Fitting a Minibinder to an ArnR1-like Winged Helix Domain

A protein surface that mixes hydrocarbon, aromatic rings and charge sets a binder two tasks at once: to shield the nonpolar groups from water, and to leave no polar group buried without a partner. Our target, an ArnR1-like winged helix-turn-helix domain-containing protein from Sulfolobaceae, offers such a surface, largely on helices. The binder has 64 residues.

Target sequence: MKFSAVNELHVVWGIALLDKKVRVSLDKIIALLTALNDKGDLPLSESRKIVGDKTSHPVIIRVLERLKVIERYKKGKSHYIKLTELGKKVIAAYHELDKSIFE

Starting binder sequence: MSVEEKMLEIAKKIVESKTKEEKEKYANEFIKLIKENKDELNPSATYIKNVRLLYIAIFRVRNQ

Every structure and binding outcome here comes from computation, not from experiment.

The starting binder meets the target mainly through helix 3, with some help from helices 1 and 2. Each step mutates the working design, the best binder so far, and is judged against it. Mutations are always in the binder.

Step 1 changes Ala57 to Met and Arg60 to Ile, both in helix 3. We would call the pair a predicted loss for binding. Ala57 rests against target Ala93 and Tyr94, while Arg60 only grazes target Leu97. The variant has no reliable docked structure, so its contacts cannot be read, but methionine may need more room than this spot offers.

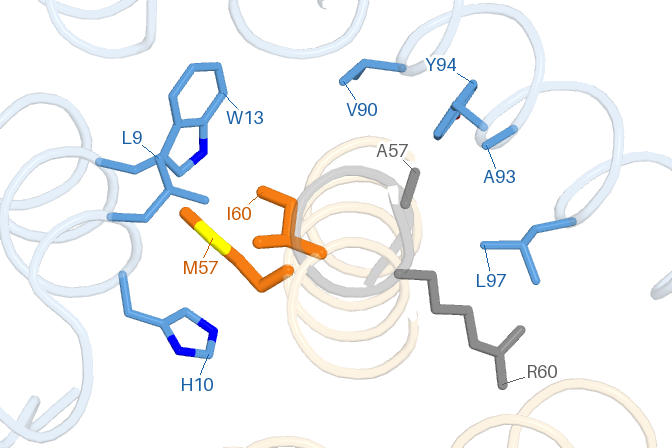
Ala57 to Met and Arg60 to Ile, overlaid on the earlier pose near target Ala93, Tyr94 and Leu97, with old side chains gray, new ones orange and target residues blue. Here and below, any dashes link polar atoms that lie close in one sampled model; some don't hold up in repeat predictions, and the text doesn't count them.

Step 2 changes Tyr47 to Phe, Tyr55 to Gln and Ala57 to Phe. Predicted binding strength is lower than for the working design. Tyr47 had hydrogen-bonded to the backbone of target Val22, and Tyr55 had lain against target His10. No dependable pose remains, and the missing hydroxyl, the lost ring and the added bulk are all possible causes.

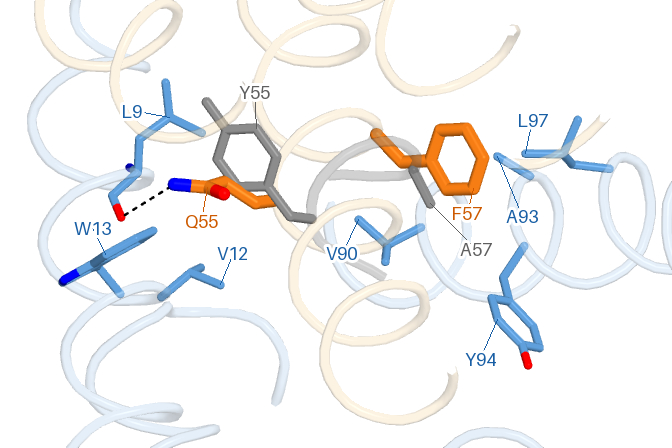
Ala57 to Phe and Tyr55 to Gln, with target Trp13, Ala93 and Tyr94.

Step 3 changes Lys38 to Tyr and Ala57 to Lys. Built into the working design, these mutations are predicted to loosen binding. The loop residue Lys38 only brushes the target's C-terminal end, whereas a lysine at 57 would bring length and charge to a nonpolar contact. The complex cannot be modelled with confidence.

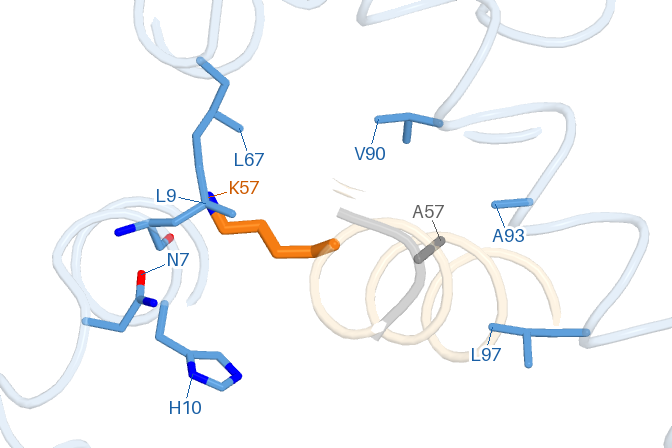
Ala57 to Lys, overlaid on the earlier pose near target Val90, Ala93 and Leu97.

Step 4 changes Lys12 to Glu in helix 1 and Leu54 to Gln in helix 3. This counts as a predicted setback, again without a trustworthy pose. Lys12 has no lasting target contact here, but Leu54 lies against target Tyr94, so trading its hydrocarbon for an amide is the likelier cost.

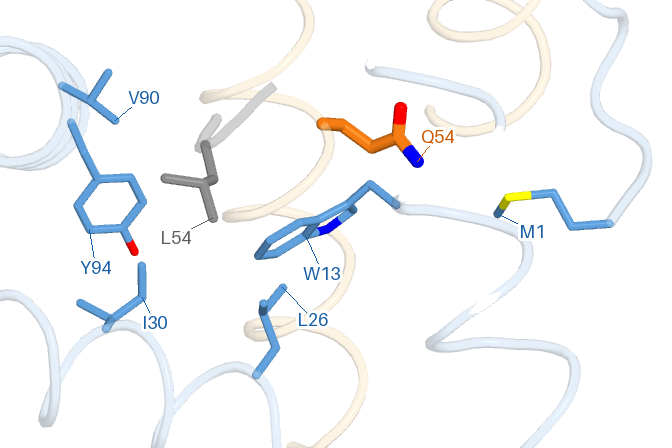
Leu54 to Gln, overlaid on the earlier pose near target Trp13 and Tyr94.

Step 5 changes Val15 to Tyr, Lys35 to Ser and Val61 to Tyr, one in each helix. Binding seems weaker in the prediction. Val15 had touched target Val6 and His10, Lys35 target Ile101, and Val61 target Leu86, Lys89 and Val90. The rings may be too large for sites that held valine, but with no firm pose we cannot tell.

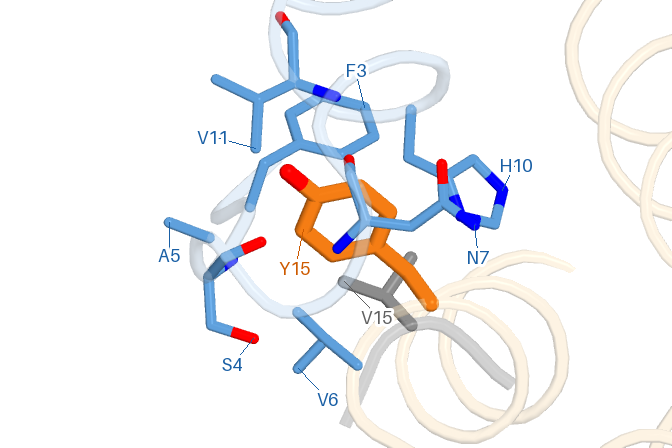
Val15 to Tyr, overlaid on the earlier pose near target Val6 and His10.

Step 6 changes Tyr47 to Ala and Arg52 to Met, both in helix 3. Together they tighten predicted binding greatly. Arg52 had only skimmed target His10; Met52 lies against target Leu9, and Ala47 meets target Val6. The binder shifts, bringing its Leu8 and Ile48 onto Leu9 as well, while its Arg62 leaves target Leu86. Exchanging a charge for a flexible nonpolar chain plausibly helps this cluster form, though removing the ring may also free the binder to move. The variant becomes the working design.

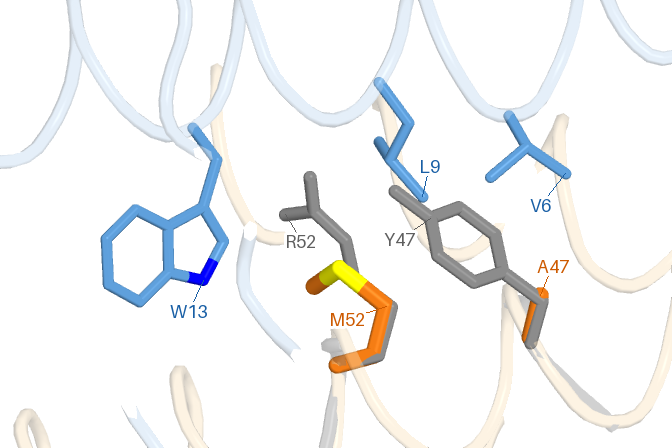
Tyr47 to Ala and Arg52 to Met, with the old binder overlaid on the new pose beside target Val6, Leu9 and Trp13.

Step 7 changes Leu8 to Met in helix 1 and Ala47 to Pro. We would call this neutral for predicted binding. Met8 keeps target Leu9 and adds Ala5, and Pro47 still meets target Val6, while binder Ile58 loses target Leu17. One set of nonpolar contacts replaces a similar one, and the working design stands.

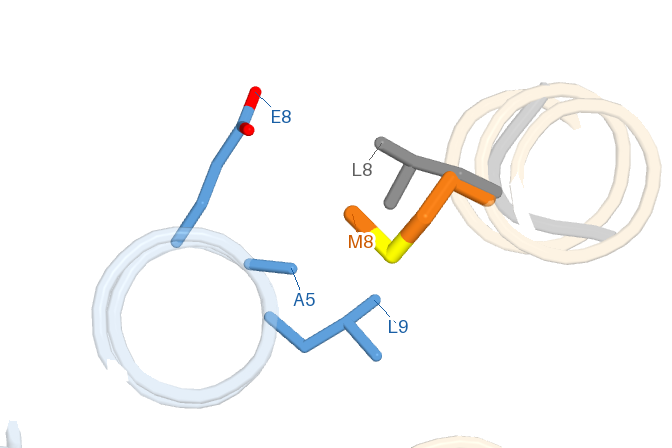
Leu8 to Met, with target Ala5, Glu8 and Leu9.

Step 8 changes Ser44 to Asn and Ala57 to Phe. Predicted binding strength falls far below that of the working design, and no credible pose survives. Ser44, in helix 3, had touched target Met1. Asparagine is a modest change, so suspicion falls on a ring forced against target Ala93 and Tyr94.

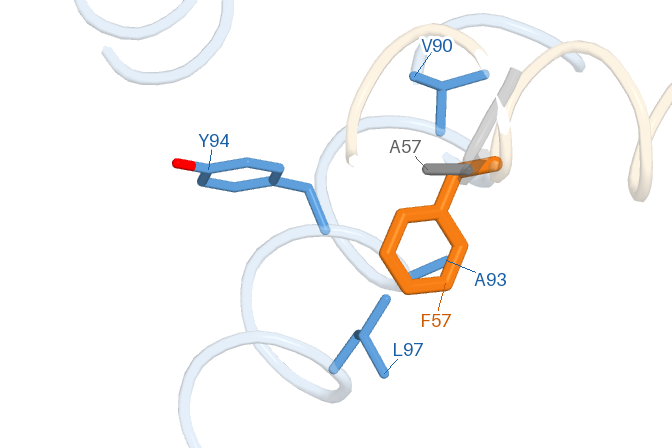
Ala57 to Phe, with target Val90, Ala93, Tyr94 and Leu97.

Step 9 changes Lys38 to His and Ala57 to Leu. The pair is predicted to loosen binding severely, leaving the docking uncertain. Lys38 had by now settled against target Phe102, so its replacement may matter. Still, leucine suits nonpolar surroundings chemically, which suggests that the difficulty at 57 is size.

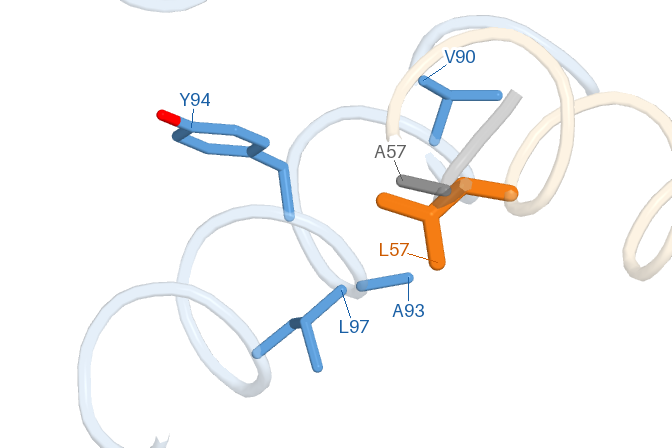
Ala57 to Leu, with target Val90, Ala93, Tyr94 and Leu97.

Step 10 changes Ile34 to Ala in helix 2, and Ala47 to Tyr and Ile58 to Phe in helix 3. This is a predicted gain, and all three are carried forward. Ala34 still touches target Ile101. Phe58 gives up target Trp13 but keeps Leu17 and Val90 and reaches Leu67 and Val69, apparently filling a broad nonpolar patch. The restored Tyr47 keeps target Val6, reaches Asp27 and hydrogen-bonds to His10, which binder Val51 no longer touches. The same tyrosine thus finds different partners once the binder has shifted, although its share of the gain is unknown.

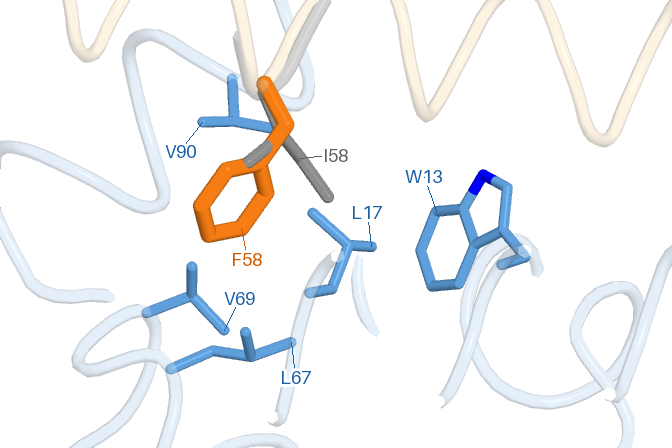
Ile58 to Phe, with target Trp13, Leu17, Leu67, Val69 and Val90.

Step 11 changes Ser44 to Ala and Leu53 to Lys. Computed binding is much weaker. Position 44 makes only glancing contact either way. Lys53 keeps leucine's neighbors, target Tyr94, Leu97 and Asp98, adds Ile101 and forms a salt bridge with Asp98, but binder Lys49 loses its own bridge to that residue. The likely result is a charge placed among nonpolar groups for no net gain in ion pairing.

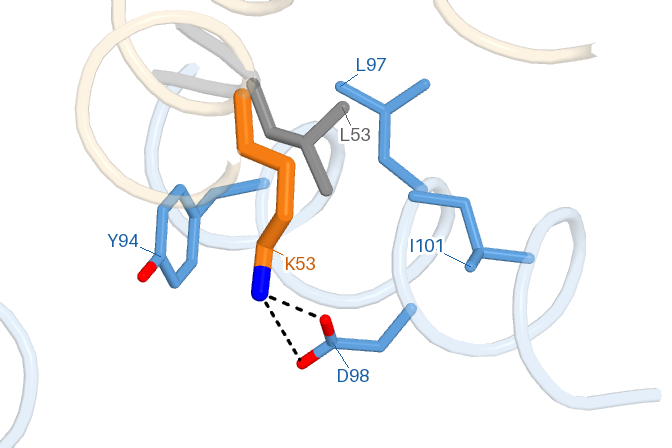
Leu53 to Lys, with target Tyr94, Leu97, Asp98 and Ile101.

Step 12 changes Glu4 to Gln in helix 1 and Asn50 to Val in helix 3. These mutations loosen binding in the model. Glu4 had little contact to lose, but Asn50 had hydrogen-bonded to target Tyr94. Valine cannot do so and only grazes target Ile30 and Tyr94, while binder Val51 loses its hold on target Trp13. Position 50 seems to need a polar group.

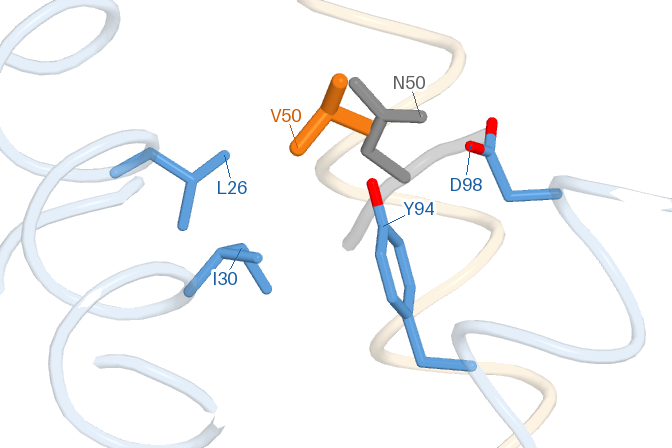
Asn50 to Val, with target Ile30 and Tyr94.

Step 13 changes Ser44 to Glu and Val51 to Ala. We would call the pair a predicted improvement, and it joins the working design. Where serine only brushed target Val6, Glu44 lies against Ala5 and Val6 and hydrogen-bonds to the Ala5 backbone. Ala51 keeps target Leu26 and the backbone hydrogen bond to Trp13, and trades packing against Trp13 for Leu9. Binder Leu8, Lys12 and Tyr47 gain contacts on the same target helix, though Tyr55 leaves Trp13. A new anchor and a smaller side chain may together allow a closer fit.

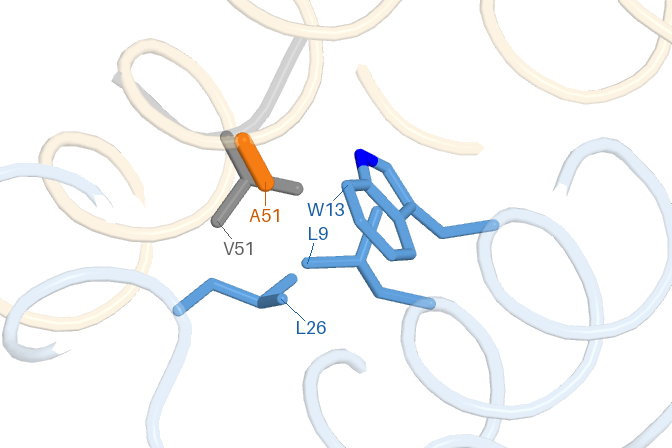
Val51 to Ala, with target Leu9, Trp13 and Leu26.

Step 14 changes Leu8 to Lys and Glu44 to Arg. Predicted binding strength is lower than for the working design. Arg44 forms a salt bridge with target Asp19, but the binder shifts: the hydrogen bond to target Ala5 goes, position 8 leaves target Leu9, and binder Lys12 loses target Glu8 and Val12. The new ion pair apparently cannot repay these losses.

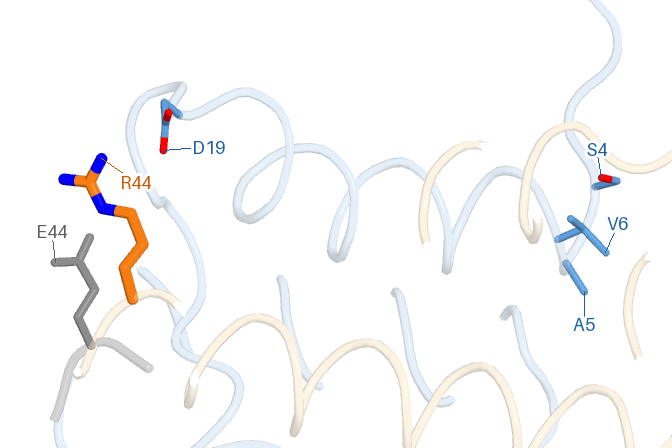
Glu44 to Arg, with target Ala5, Val6 and Asp19.

Step 15 changes Lys38 to Ser, Ala45 to Ile and Ala51 to Val. The combination is predicted to loosen binding. Ser38 retains target Ile101 and Phe102, and position 45 stays clear of the target. Val51 presses against target Trp13 but loses the backbone hydrogen bond, and binder Leu8 and Lys12 lose target Glu8. Valine made that bond in an earlier design, so any crowding probably depends on its surroundings.

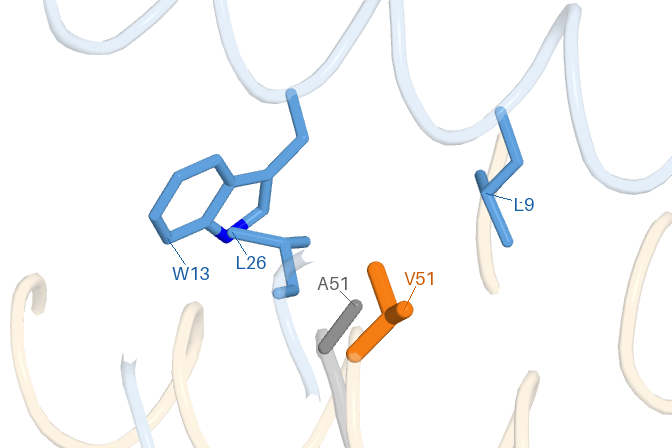
Ala51 to Val, with target Leu9, Trp13 and Leu26.

Step 16 changes Tyr47 to Leu, Leu53 to Ile and Ala57 to Leu. This is a large predicted loss, with no reliable pose. Leucine cannot make the hydrogen bonds that Tyr47 made to target His10 and the Leu26 backbone, and isoleucine reshapes the contact with target Tyr94 and Leu97. Since position 57 also grows, the blame cannot be divided.

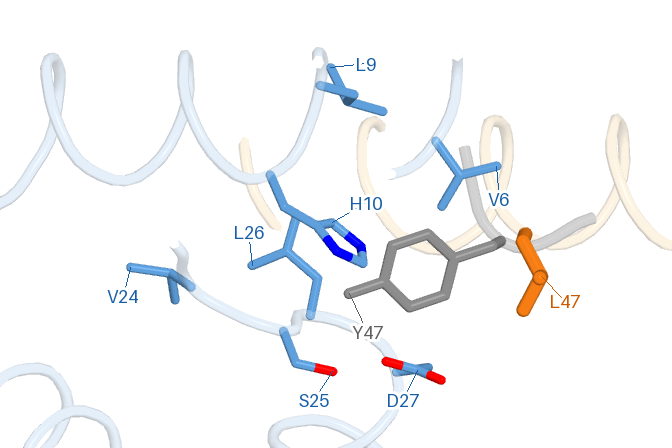
Tyr47 to Leu, with target Val6, Leu9, His10, Leu26 and Asp27.

Step 17 changes Glu4 to Gln, Leu8 to Asn and Ala57 to Arg. Binding seems far weaker in the prediction, and the binder finds no convincing placement. Glu4 has no steady partner, but the other mutations put polar groups where hydrocarbon had met target Leu9 and Ala93, and either could be costly.

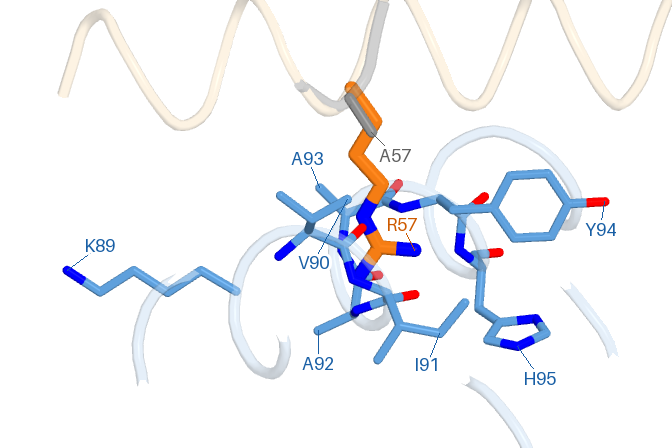
Ala57 to Arg, overlaid on the earlier pose near target Val90, Ala93 and Tyr94.

Step 18 changes Glu44 to Tyr and Ala57 to Trp. These mutations loosen predicted binding sharply, and no dependable complex emerges. The carboxylate beside the backbone of target Ala5 is gone, and the largest side chain probably cannot fit where a methyl group met target Ala93 and Tyr94.

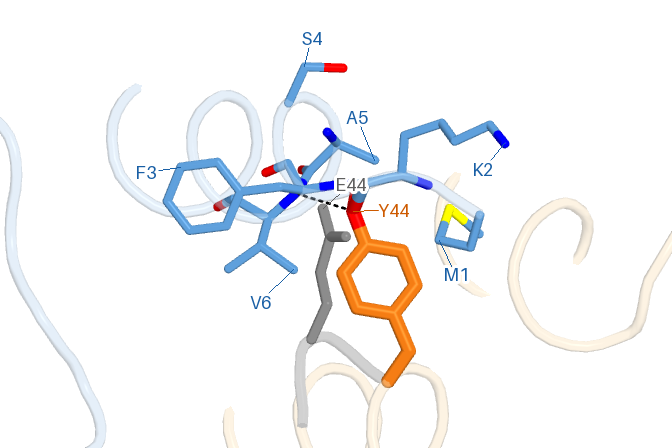
Glu44 to Tyr, with target Ser4, Ala5 and Val6.

The best design is therefore the product of step 13, with a confidently modelled interface and far better predicted binding than the start. It carries Ile34 to Ala, Ser44 to Glu, Val51 to Ala, Arg52 to Met and Ile58 to Phe, with position 47 back at tyrosine.

Final binder sequence: MSVEEKMLEIAKKIVESKTKEEKEKYANEFIKLAKENKDELNPEATYIKNAMLLYIAFFRVRNQ

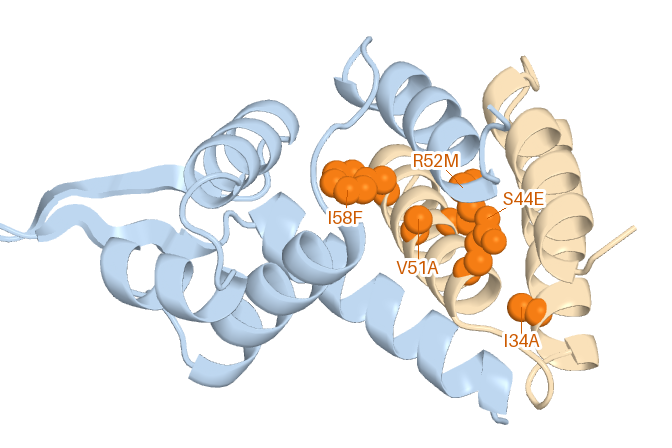
The final complex, with the target pale blue, the binder pale orange and side chains that differ from the start shown as orange spheres.

For this target, the predictions favor a largely nonpolar helix 3 supported by helix 1. Binder Leu8, Ile48, Ala51 and Met52 gather around target Leu9, and methionine also appears acceptable at 8. Leu53 and Leu54 cover target Tyr94, Phe58 spans target Leu17, Leu67, Val69 and Val90, and Val61 adjoins target Val90. Ala57, facing target Ala93 and Tyr94, is best kept small: every larger residue tried there accompanied a predicted loss, although none was tested alone.

The favored polar groups each have a partner. Binder Glu44 meets the backbone of target Ala5, Tyr47 bonds to target His10 and the Leu26 backbone, and Asn50 to target Asp27 and Tyr94, while Lys12 and Lys49 pair with target Glu8 and Asp98. With the caution that mutations always came in groups, the predictions argue against bulk at 57, polar or charged side chains at 8, 53 and 54, a nonpolar one at 50, and any new salt bridge that displaces existing contacts.